Design review of an antibody Fv against a LysM domain protein

The target was a LysM peptidoglycan-binding domain-containing protein from Saprospiraceae, possibly a single domain of it: MTHTPNREVTVTIADGNPTSKNSNAFQYHQIEKGDTLYNLSKKYNTSVDSIKTINNLGDEGIKIGQTIRIQ

The starting Fv was: VH: QVQLVQSGAEVKKPGSSVKVSCKASGGTLDVPDVSWVRQAPGQGLEWMGGIIPKYDITNYAQKFQGRVTITADESSAYMELSSLRSEDTAVYYCATLAFDGDDDDISYWGQGTLVTVSS VL: DIQMTQSPSTLSASVGDRVTITCRASQNVYSYLAWYQQKPGKAPNLLIYKASTLQTGVPSRFSGSGSGTEFTLTISSLQPDDLATYYCQQYNKGITFGQGTKVEVK

The predicted pose of the binder on its target:
């Protein structure tokens, strides 16, 4: 089994409008080399704390290949 | 050991622009973030903006929005400040300023670049 | 923007004194706070990140504490090499610095 390539994953729910990422969909990100919580917070216009809280991240941090929820 | 090496000091006239470079000593800018911070004589540190090189995403402090442009290529980050005024006289630093917590040795600061704005 | 306010602005202390510097954030920054030391003519050096994690090579007399909106940098026994200006910096949402605390000798 191989890991998903480095790209943003968007999950569309409820209203059936896949083009509205900011209002109706959970956003996911698969961790790649060079990703940090800070740079992901800037990429997705959020905070380090928000990402950690949504994903219940402890002191272990993030690992390459891990899928985390952004929103 | 990675070092961030900045371009040399500059003397500029009011109304002109300055572009300061910040180069990774190893040849590849392999850091998660680069910020630009300035310090006027006798004053504190002031964050101007930054870039996430992996994603080419920039973010600017409100005070500098419209006057500052931050870019990066494979080896370097750049900060350009336009419409210079005498109060822009400062030392300009590039630095990494965010820490995820698992690695020590990710704090890098350039040596600083003095920009003097005078008529 | 999240504002960071340090106190005191200037502090006079003797070698051997316990020194405490406070930093307050205008919004919750959780533990995403760093402390820097800067000596004249030099770039700042990182002392502490994640509010309380000591950077490699920093003497153990430095410690950080706090979370949320109030943070403290403590030097347990001031040394001559510690006479400098100290800055806090948050990185929870964007980047902001405190205005600095200059530590001087009595």
């Amino acid at each position: 089994m191989t890991h998903t390539p480095n790209r943003e994953v968007t999950v569309t729910i409820a209203d059936g409008n896949p083009t509205s990422k900011n209002s109706n969909a959970f956003q996911y990100h698969q961790i790649e080399k060079g990703d940090t919580l800070y740079n992901l917070s800037k990429k997705y216009n959020t905070s380090v704390d928000s990402i950690k809280t949504i994903n219940n991240l402890g002191d272990e941090g993030i690992k390459i290949g891990q899928t985390i929820r952004i929103q | 050991q990675v070092q961030l090496v900045q371009s040399g000091a500059e003397v500029k006239k009011p109304g002109s622009s300055v572009k300061v470079s910040c180069k990774a000593s190893g040849g590849t800018l392999d850091v998660p973030d680069v910020s630009w911070v300035r310090q006027a004589p006798g004053q504190g540190l002031e964050w101007m903006g930054g870039i996430i090189p992996k994603y080419d995403i920039t973010n600017y402090a409100q005070k500098f929005q419209g006057r500052v442009t931050i870019t990066a290529d494979e080896s370097s980050a750049y900060m350009e400040l336009s419409s210079l005024r005498s109060e822009d006289t400062a030392v300009y630093y590039c630095a990494t300023l965010a820490f995820d917590g698992d690695d020590d040795d990710i704090s890098y600061w350039g040596q600083g670049t003095l920009v003097t704005v005078s008529s | 923007d999240i504002q960071m306010t340090q106190s005191p602005s200037t502090l006079s202390a003797s070698v051997g004194d316990r020194v405490t510097i406070t930093c307050r954030a205008s919004q919750n920054v959780y533990s995403y706070l760093a402390w820097y030391q800067q000596k004249p003519g030099k770039a700042p050096n990182l002392l502490i990140y994640k509010a309380s994690t000591l950077q490699t090579g920093v003497p153990s007399r430095f410690s950080g504490s706090g979370s949320g909106t109030e943070f403290t940098l403590t030097i347990s026994s001031l040394q001559p090499d510690d006479l400098a200006t100290y800055y806090c910096q948050q990185y929870n949402k964007g980047i902001t610095f405190g205005q600095g605390t200059k530590v001087e000798v009595k």

Numbering runs sequentially along each chain. Binder residues are marked VH or VL, and unmarked residues are the target's. The site centred on the helix bearing Leu37, Tyr38 and Asn39, flanked by a loop with acidic Glu32 and Asp35 and by a second helix with Val48, Asp49 and Lys52. All structures and changes in binding were computed, not measured.

The first mutant changed VH alanine 98, which lay against Tyr38, to leucine. The model expected binding to fall sharply. No reliable pose emerged, perhaps because there was little room beside the target's ring.

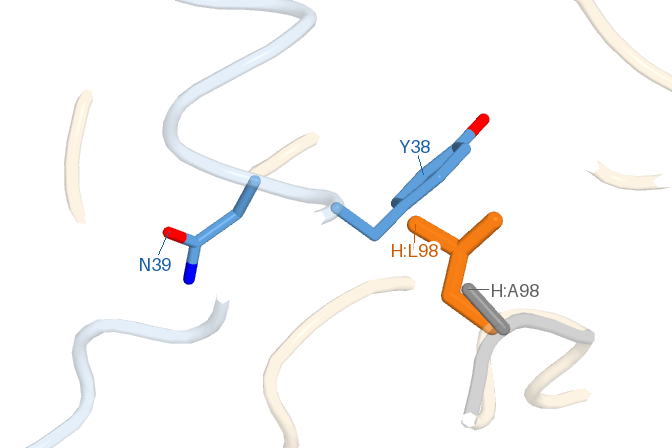
VH alanine 98 to leucine is laid onto the parent's pose near Tyr38 and Asn39, with the old side chain gray, the new one orange and target residues blue. In every panel, a dashed line is a polar contact in that particular model; the text counts only contacts that most of the models share.

The next combined VH aspartate 33 to arginine, VH isoleucine 57 to leucine and VH aspartate 100 to tyrosine. The old residues touched Tyr38, Lys43 and the backbone of Leu37 and Tyr38, respectively. Predicted binding trailed the parent's by far. The complex was uncertain; two bulky replacements near Tyr38 may have crowded the helix.

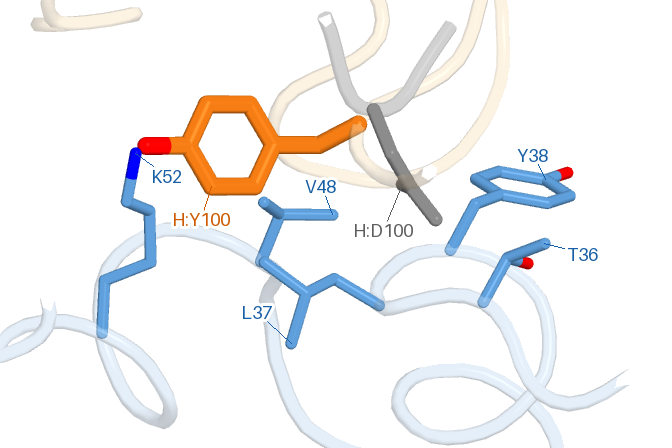
VH aspartate 100 to tyrosine is laid onto the parent's pose near Leu37, Tyr38 and Lys52.

VH lysine 54 to glutamate came with VH aspartate 100 to lysine and VL isoleucine 95 to methionine. VH Lys54 had formed salt bridges with Glu32 and Asp35, and the other two met Tyr38. The modelled interface bound far worse. It had no dependable pose, plausibly in part because an acid now faced the acidic loop.

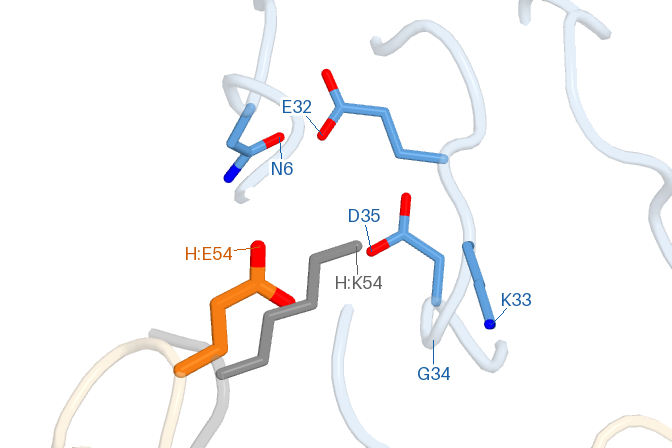
VH lysine 54 to glutamate is shown with Glu32, Lys33 and Asp35.

Another mutant took VH lysine 54 to glutamine, at that same loop, and VL asparagine 92 to lysine, where there had been hydrogen bonds to the backbone of Val48 and Asp49. Binding was expected to fall. The Fv could not be placed with confidence. Lost salt bridges were a likely cause, though either substitution could have contributed.

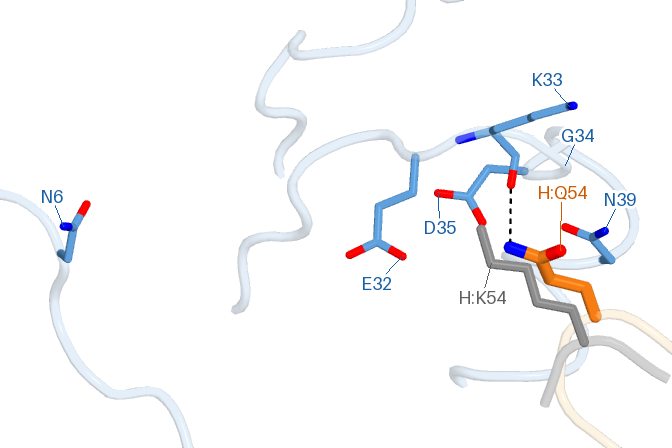
VH lysine 54 to glutamine is shown with Glu32, Asp35 and Asn39.

VH proline 32 to tyrosine, VH isoleucine 57 to valine and VH aspartate 104 to glutamate followed. The proline had rested on Thr36 and the isoleucine on Lys43, while the aspartate had no lasting contact. Computed binding resembled that of the parent, which was retained. These contacts faded, as did that of VH Ala98 with Tyr38, but new packing on Asp35, Asn39 and Ile62 may have compensated.

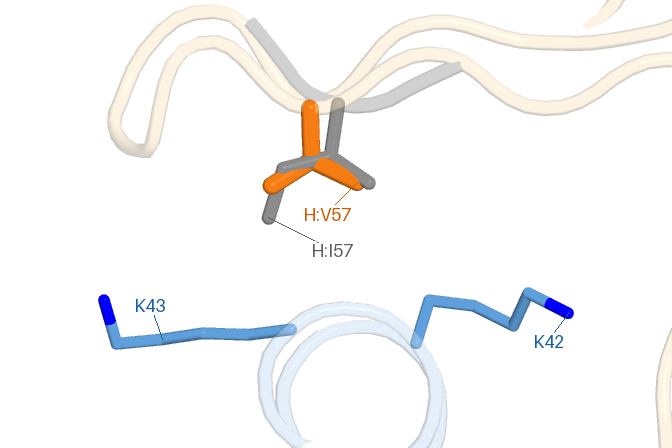
VH isoleucine 57 to valine is shown with Lys42 and Lys43.

VH tyrosine 55 to threonine replaced a residue that hydrogen-bonded to His29 and Asp35 and lay against Leu40 and Lys43. The interface was predicted to bind far worse. No settled pose was found. Threonine kept a hydroxyl but presumably lacked the ring's reach and packing surface.

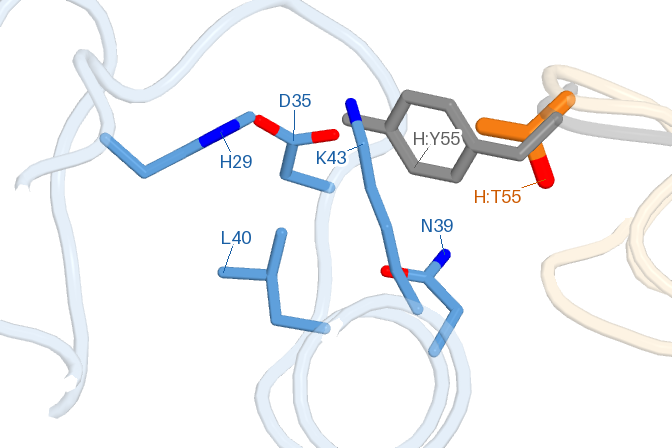
VH tyrosine 55 to threonine is shown with His29, Asp35, Leu40 and Lys43.

VH tyrosine 55 to threonine was then joined by VH aspartate 100 to leucine, beside Leu37 and Tyr38, and VL tyrosine 32 to glutamate, where the ring had covered Val48, Asp49 and Lys52. The model expected a steep fall in binding. The pose was again unresolved, and the threonine alone could have accounted for that.

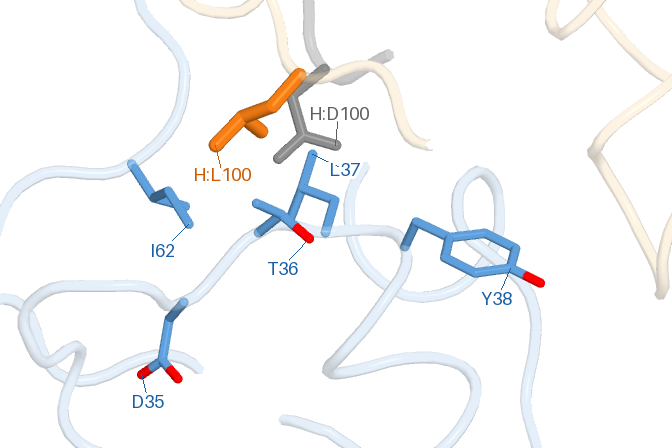
VH aspartate 100 to leucine is laid onto the parent's pose near Thr36, Leu37 and Tyr38.

The next mutant carried VH phenylalanine 99 to glycine, VH aspartate 100 to glutamate and VL lysine 93 to phenylalanine. VH Phe99 had no stable contact, VH Asp100 bonded to the helix backbone, and VL Lys93 grazed Ser47. Predicted binding surpassed the parent's, and this mutant became the parent. VH Gly99 made backbone-to-backbone hydrogen bonds with Leu37 and Tyr38, while VH Glu100 bonded likewise to Leu37 and formed a salt bridge with Lys52. VL Phe93 lay on Thr46 and Ser47, VH Asp33 gained a hydrogen bond to Asn39, and VH Ala98 left Tyr38. Glycine's flexibility and glutamate's length may have seated the loop better, though no substitution was tested alone.

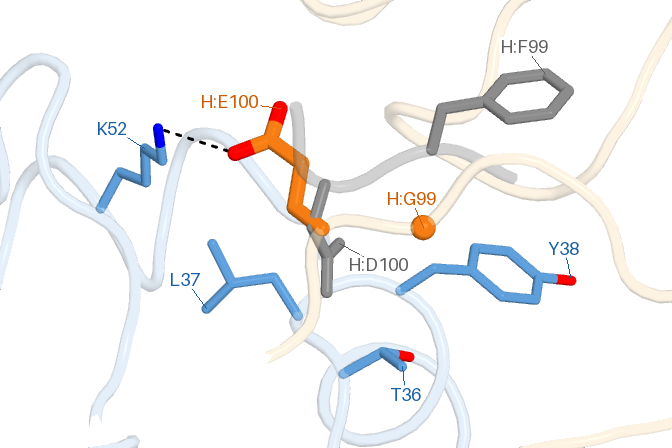
VH aspartate 100 to glutamate and VH phenylalanine 99 to glycine are shown with Leu37, Tyr38 and Lys52.

VL isoleucine 95 to methionine altered a side chain resting on Tyr38. The computed interface bound far worse. Methionine still met Tyr38, but VH Asp33 lost its hold on Asn39, suggesting that the longer, unbranched chain disturbed the fit nearby.

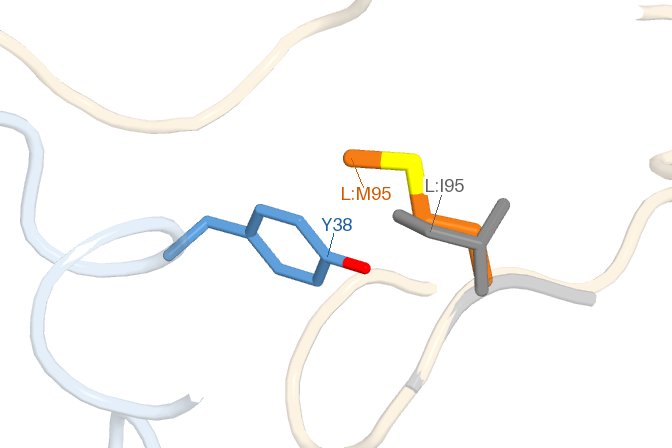
VL isoleucine 95 to methionine is shown with Tyr38.

VH aspartate 102 to leucine was paired with VL tyrosine 32 to arginine. The aspartate had touched Ile64, and the tyrosine the second helix. Binding was expected to drop greatly. With no trustworthy pose, the cause remained open, although arginine near Lys52 might have been repelled.

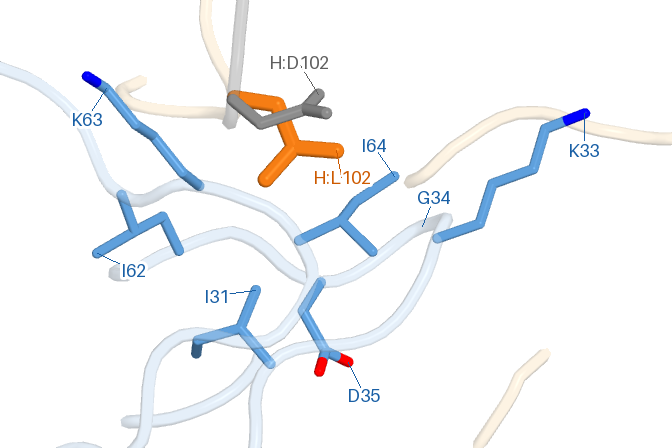
VH aspartate 102 to leucine is shown with Ile62, Lys63 and Ile64.

VH glycine 99 to valine and VL phenylalanine 93 to lysine changed the residues that met the helix backbone and the Thr46 and Ser47 patch, respectively. Modelled binding trailed the parent's. The valine kept no steady contact, the lysine only brushed Ser47, and contacts elsewhere with Asn39 and Ile64 disappeared. A branched residue probably could not follow glycine's backbone path, but the lost ring may also have mattered.

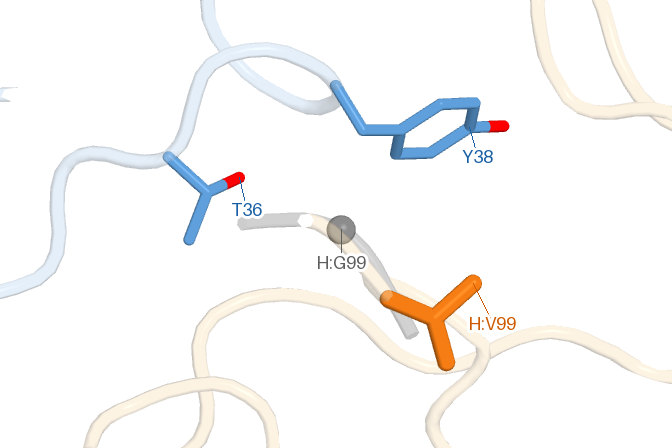
VH glycine 99 to valine is shown with Thr36 and Tyr38.

VH aspartate 33 to glycine replaced a hydrogen-bonding partner of Asn39. The interface was predicted to bind worse. Glycine scarcely reached Asn39, and despite some new contacts, VH Gly99 and VH Glu100 lost their backbone bonds to the helix. The aspartate therefore seemed to help align the neighbouring loop with the target.

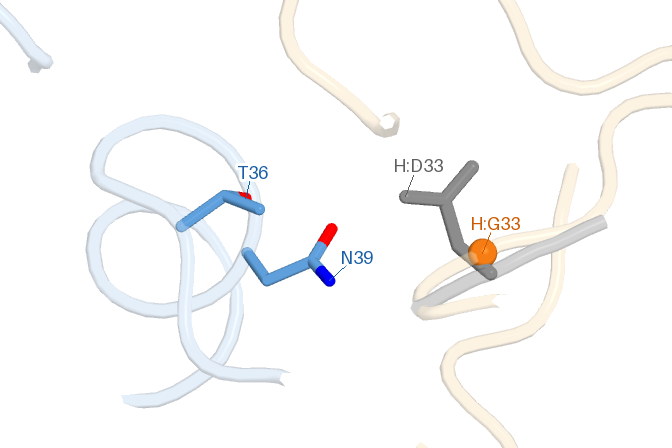
VH aspartate 33 to glycine is shown with Thr36 and Asn39.

VH proline 32 to valine came with VL glycine 94 to glutamate. The proline had touched Thr36 and bonded through its backbone to Asn39, while the glycine skimmed Tyr38. The model expected binding to rise, and both substitutions were carried forward. The valine made no lasting contact, and the glutamate only brushed Tyr38 and Lys42. VH Val31 gained packing on Lys33 and VH Tyr55 on Leu40, while VL Phe93 left Thr46. The benefit may have been indirect; the contacts did not clearly explain it.

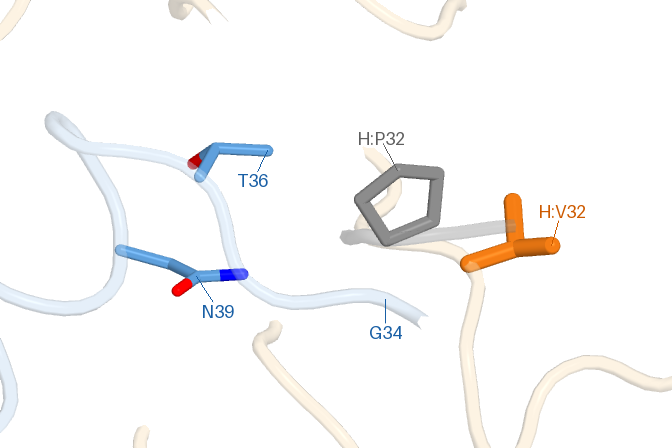
VH proline 32 to valine is shown with Gly34, Thr36 and Asn39.

Another mutant combined VH aspartate 33 to isoleucine, VH glycine 101 to serine and VH aspartate 102 to valine. The first had bonded to Asn39, the second grazed Asp35, Thr36 and Ile62, and the third lay on Lys63 and Ile64. Predicted binding fell far behind the parent's. The isoleucine met Tyr38 and Asn39 without a hydrogen bond, the serine skimmed Thr36, and the valine touched Gly34. The backbone bonds to Leu37 and Tyr38 vanished again, possibly through the loss of VH Asp33.

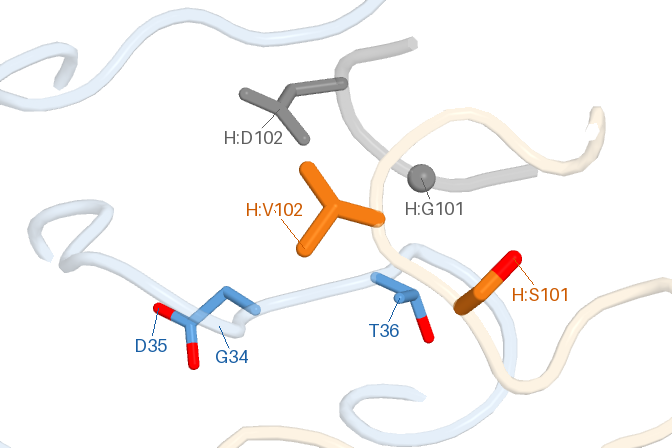
VH aspartate 102 to valine and VH glycine 101 to serine are shown near Gly34, Asp35 and Thr36, with the parent laid onto the new pose.

VL tyrosine 32 to valine replaced the ring lying across Val48, Asp49 and Lys52. The modelled interface bound far better, and the mutant became the parent. Valine touched only Val48, and VH Tyr55 lost its packing on His29, so the contacts alone did not explain the gain. A compact nonpolar group may have suited Val48 without crowding its charged neighbours.

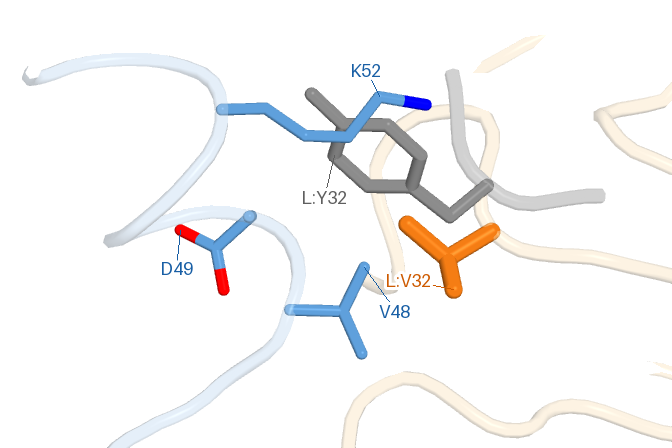
VL tyrosine 32 to valine is shown with Val48, Asp49 and Lys52.

VH aspartate 33 to glutamine and VL phenylalanine 93 to aspartate changed the partners of Asn39 and Ser47, respectively. Binding was expected to fall steeply. Glutamine still bonded to Asn39, but the pose shifted, the new aspartate only grazed Tyr38, and the backbone bonds to Leu37 and Tyr38 were lost. A bond to Asn39 was apparently not enough to hold the arrangement.

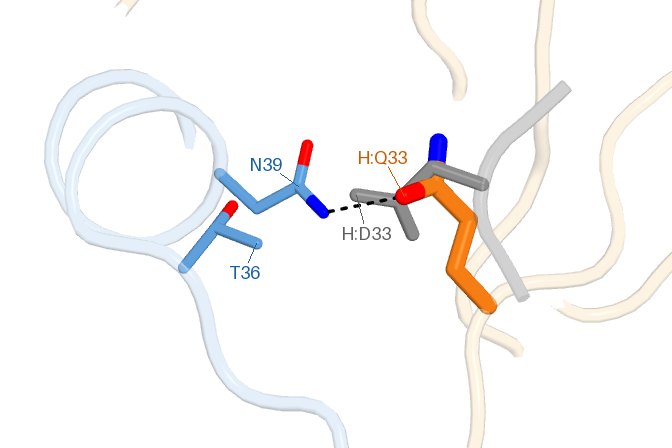
VH aspartate 33 to glutamine is shown with Thr36 and Asn39.

The best design, predicted to bind far better than the start, carried VH Val32, VH Gly99, VH Glu100, VL Val32, VL Phe93 and VL Glu94: VH: QVQLVQSGAEVKKPGSSVKVSCKASGGTLDVVDVSWVRQAPGQGLEWMGGIIPKYDITNYAQKFQGRVTITADESSAYMELSSLRSEDTAVYYCATLAGEGDDDDISYWGQGTLVTVSS VL: DIQMTQSPSTLSASVGDRVTITCRASQNVYSVLAWYQQKPGKAPNLLIYKASTLQTGVPSRFSGSGSGTEFTLTISSLQPDDLATYYCQQYNFEITFGQGTKVEVK

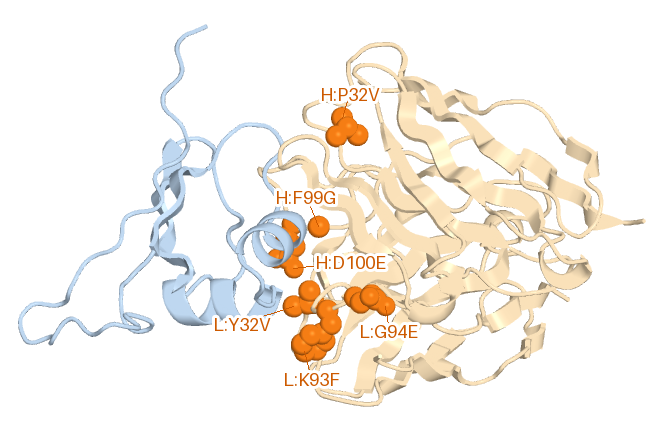
The whole final complex is shown with the target pale blue, the binder pale orange and side chains that differ from the start as orange spheres.

The predictions favored a binder whose backbone met that of Leu37 and Tyr38, using flexible VH Gly99 and acidic VH Glu100, which also reached Lys52. Around these they favored short, acidic VH Asp33 at Asn39, branched VL Ile95 on Tyr38, positive VH Lys54 at Glu32 and Asp35, and aromatic VH Tyr55 bonding to His29 and Asp35. At the second helix they favored small, nonpolar VL Val32 on Val48, alongside hydrogen-bonding VL Asn92 and aromatic VL Phe93.

Single substitutions argued against leucine at VH 98, methionine at VL 95, and trimming VH Tyr55 or VH Asp33. Removing the positive charge at VH 54, removing the acid at VH 100 and putting a charge at VL 32 also looked unfavorable, but were seen only in combinations, so those cautions were less certain.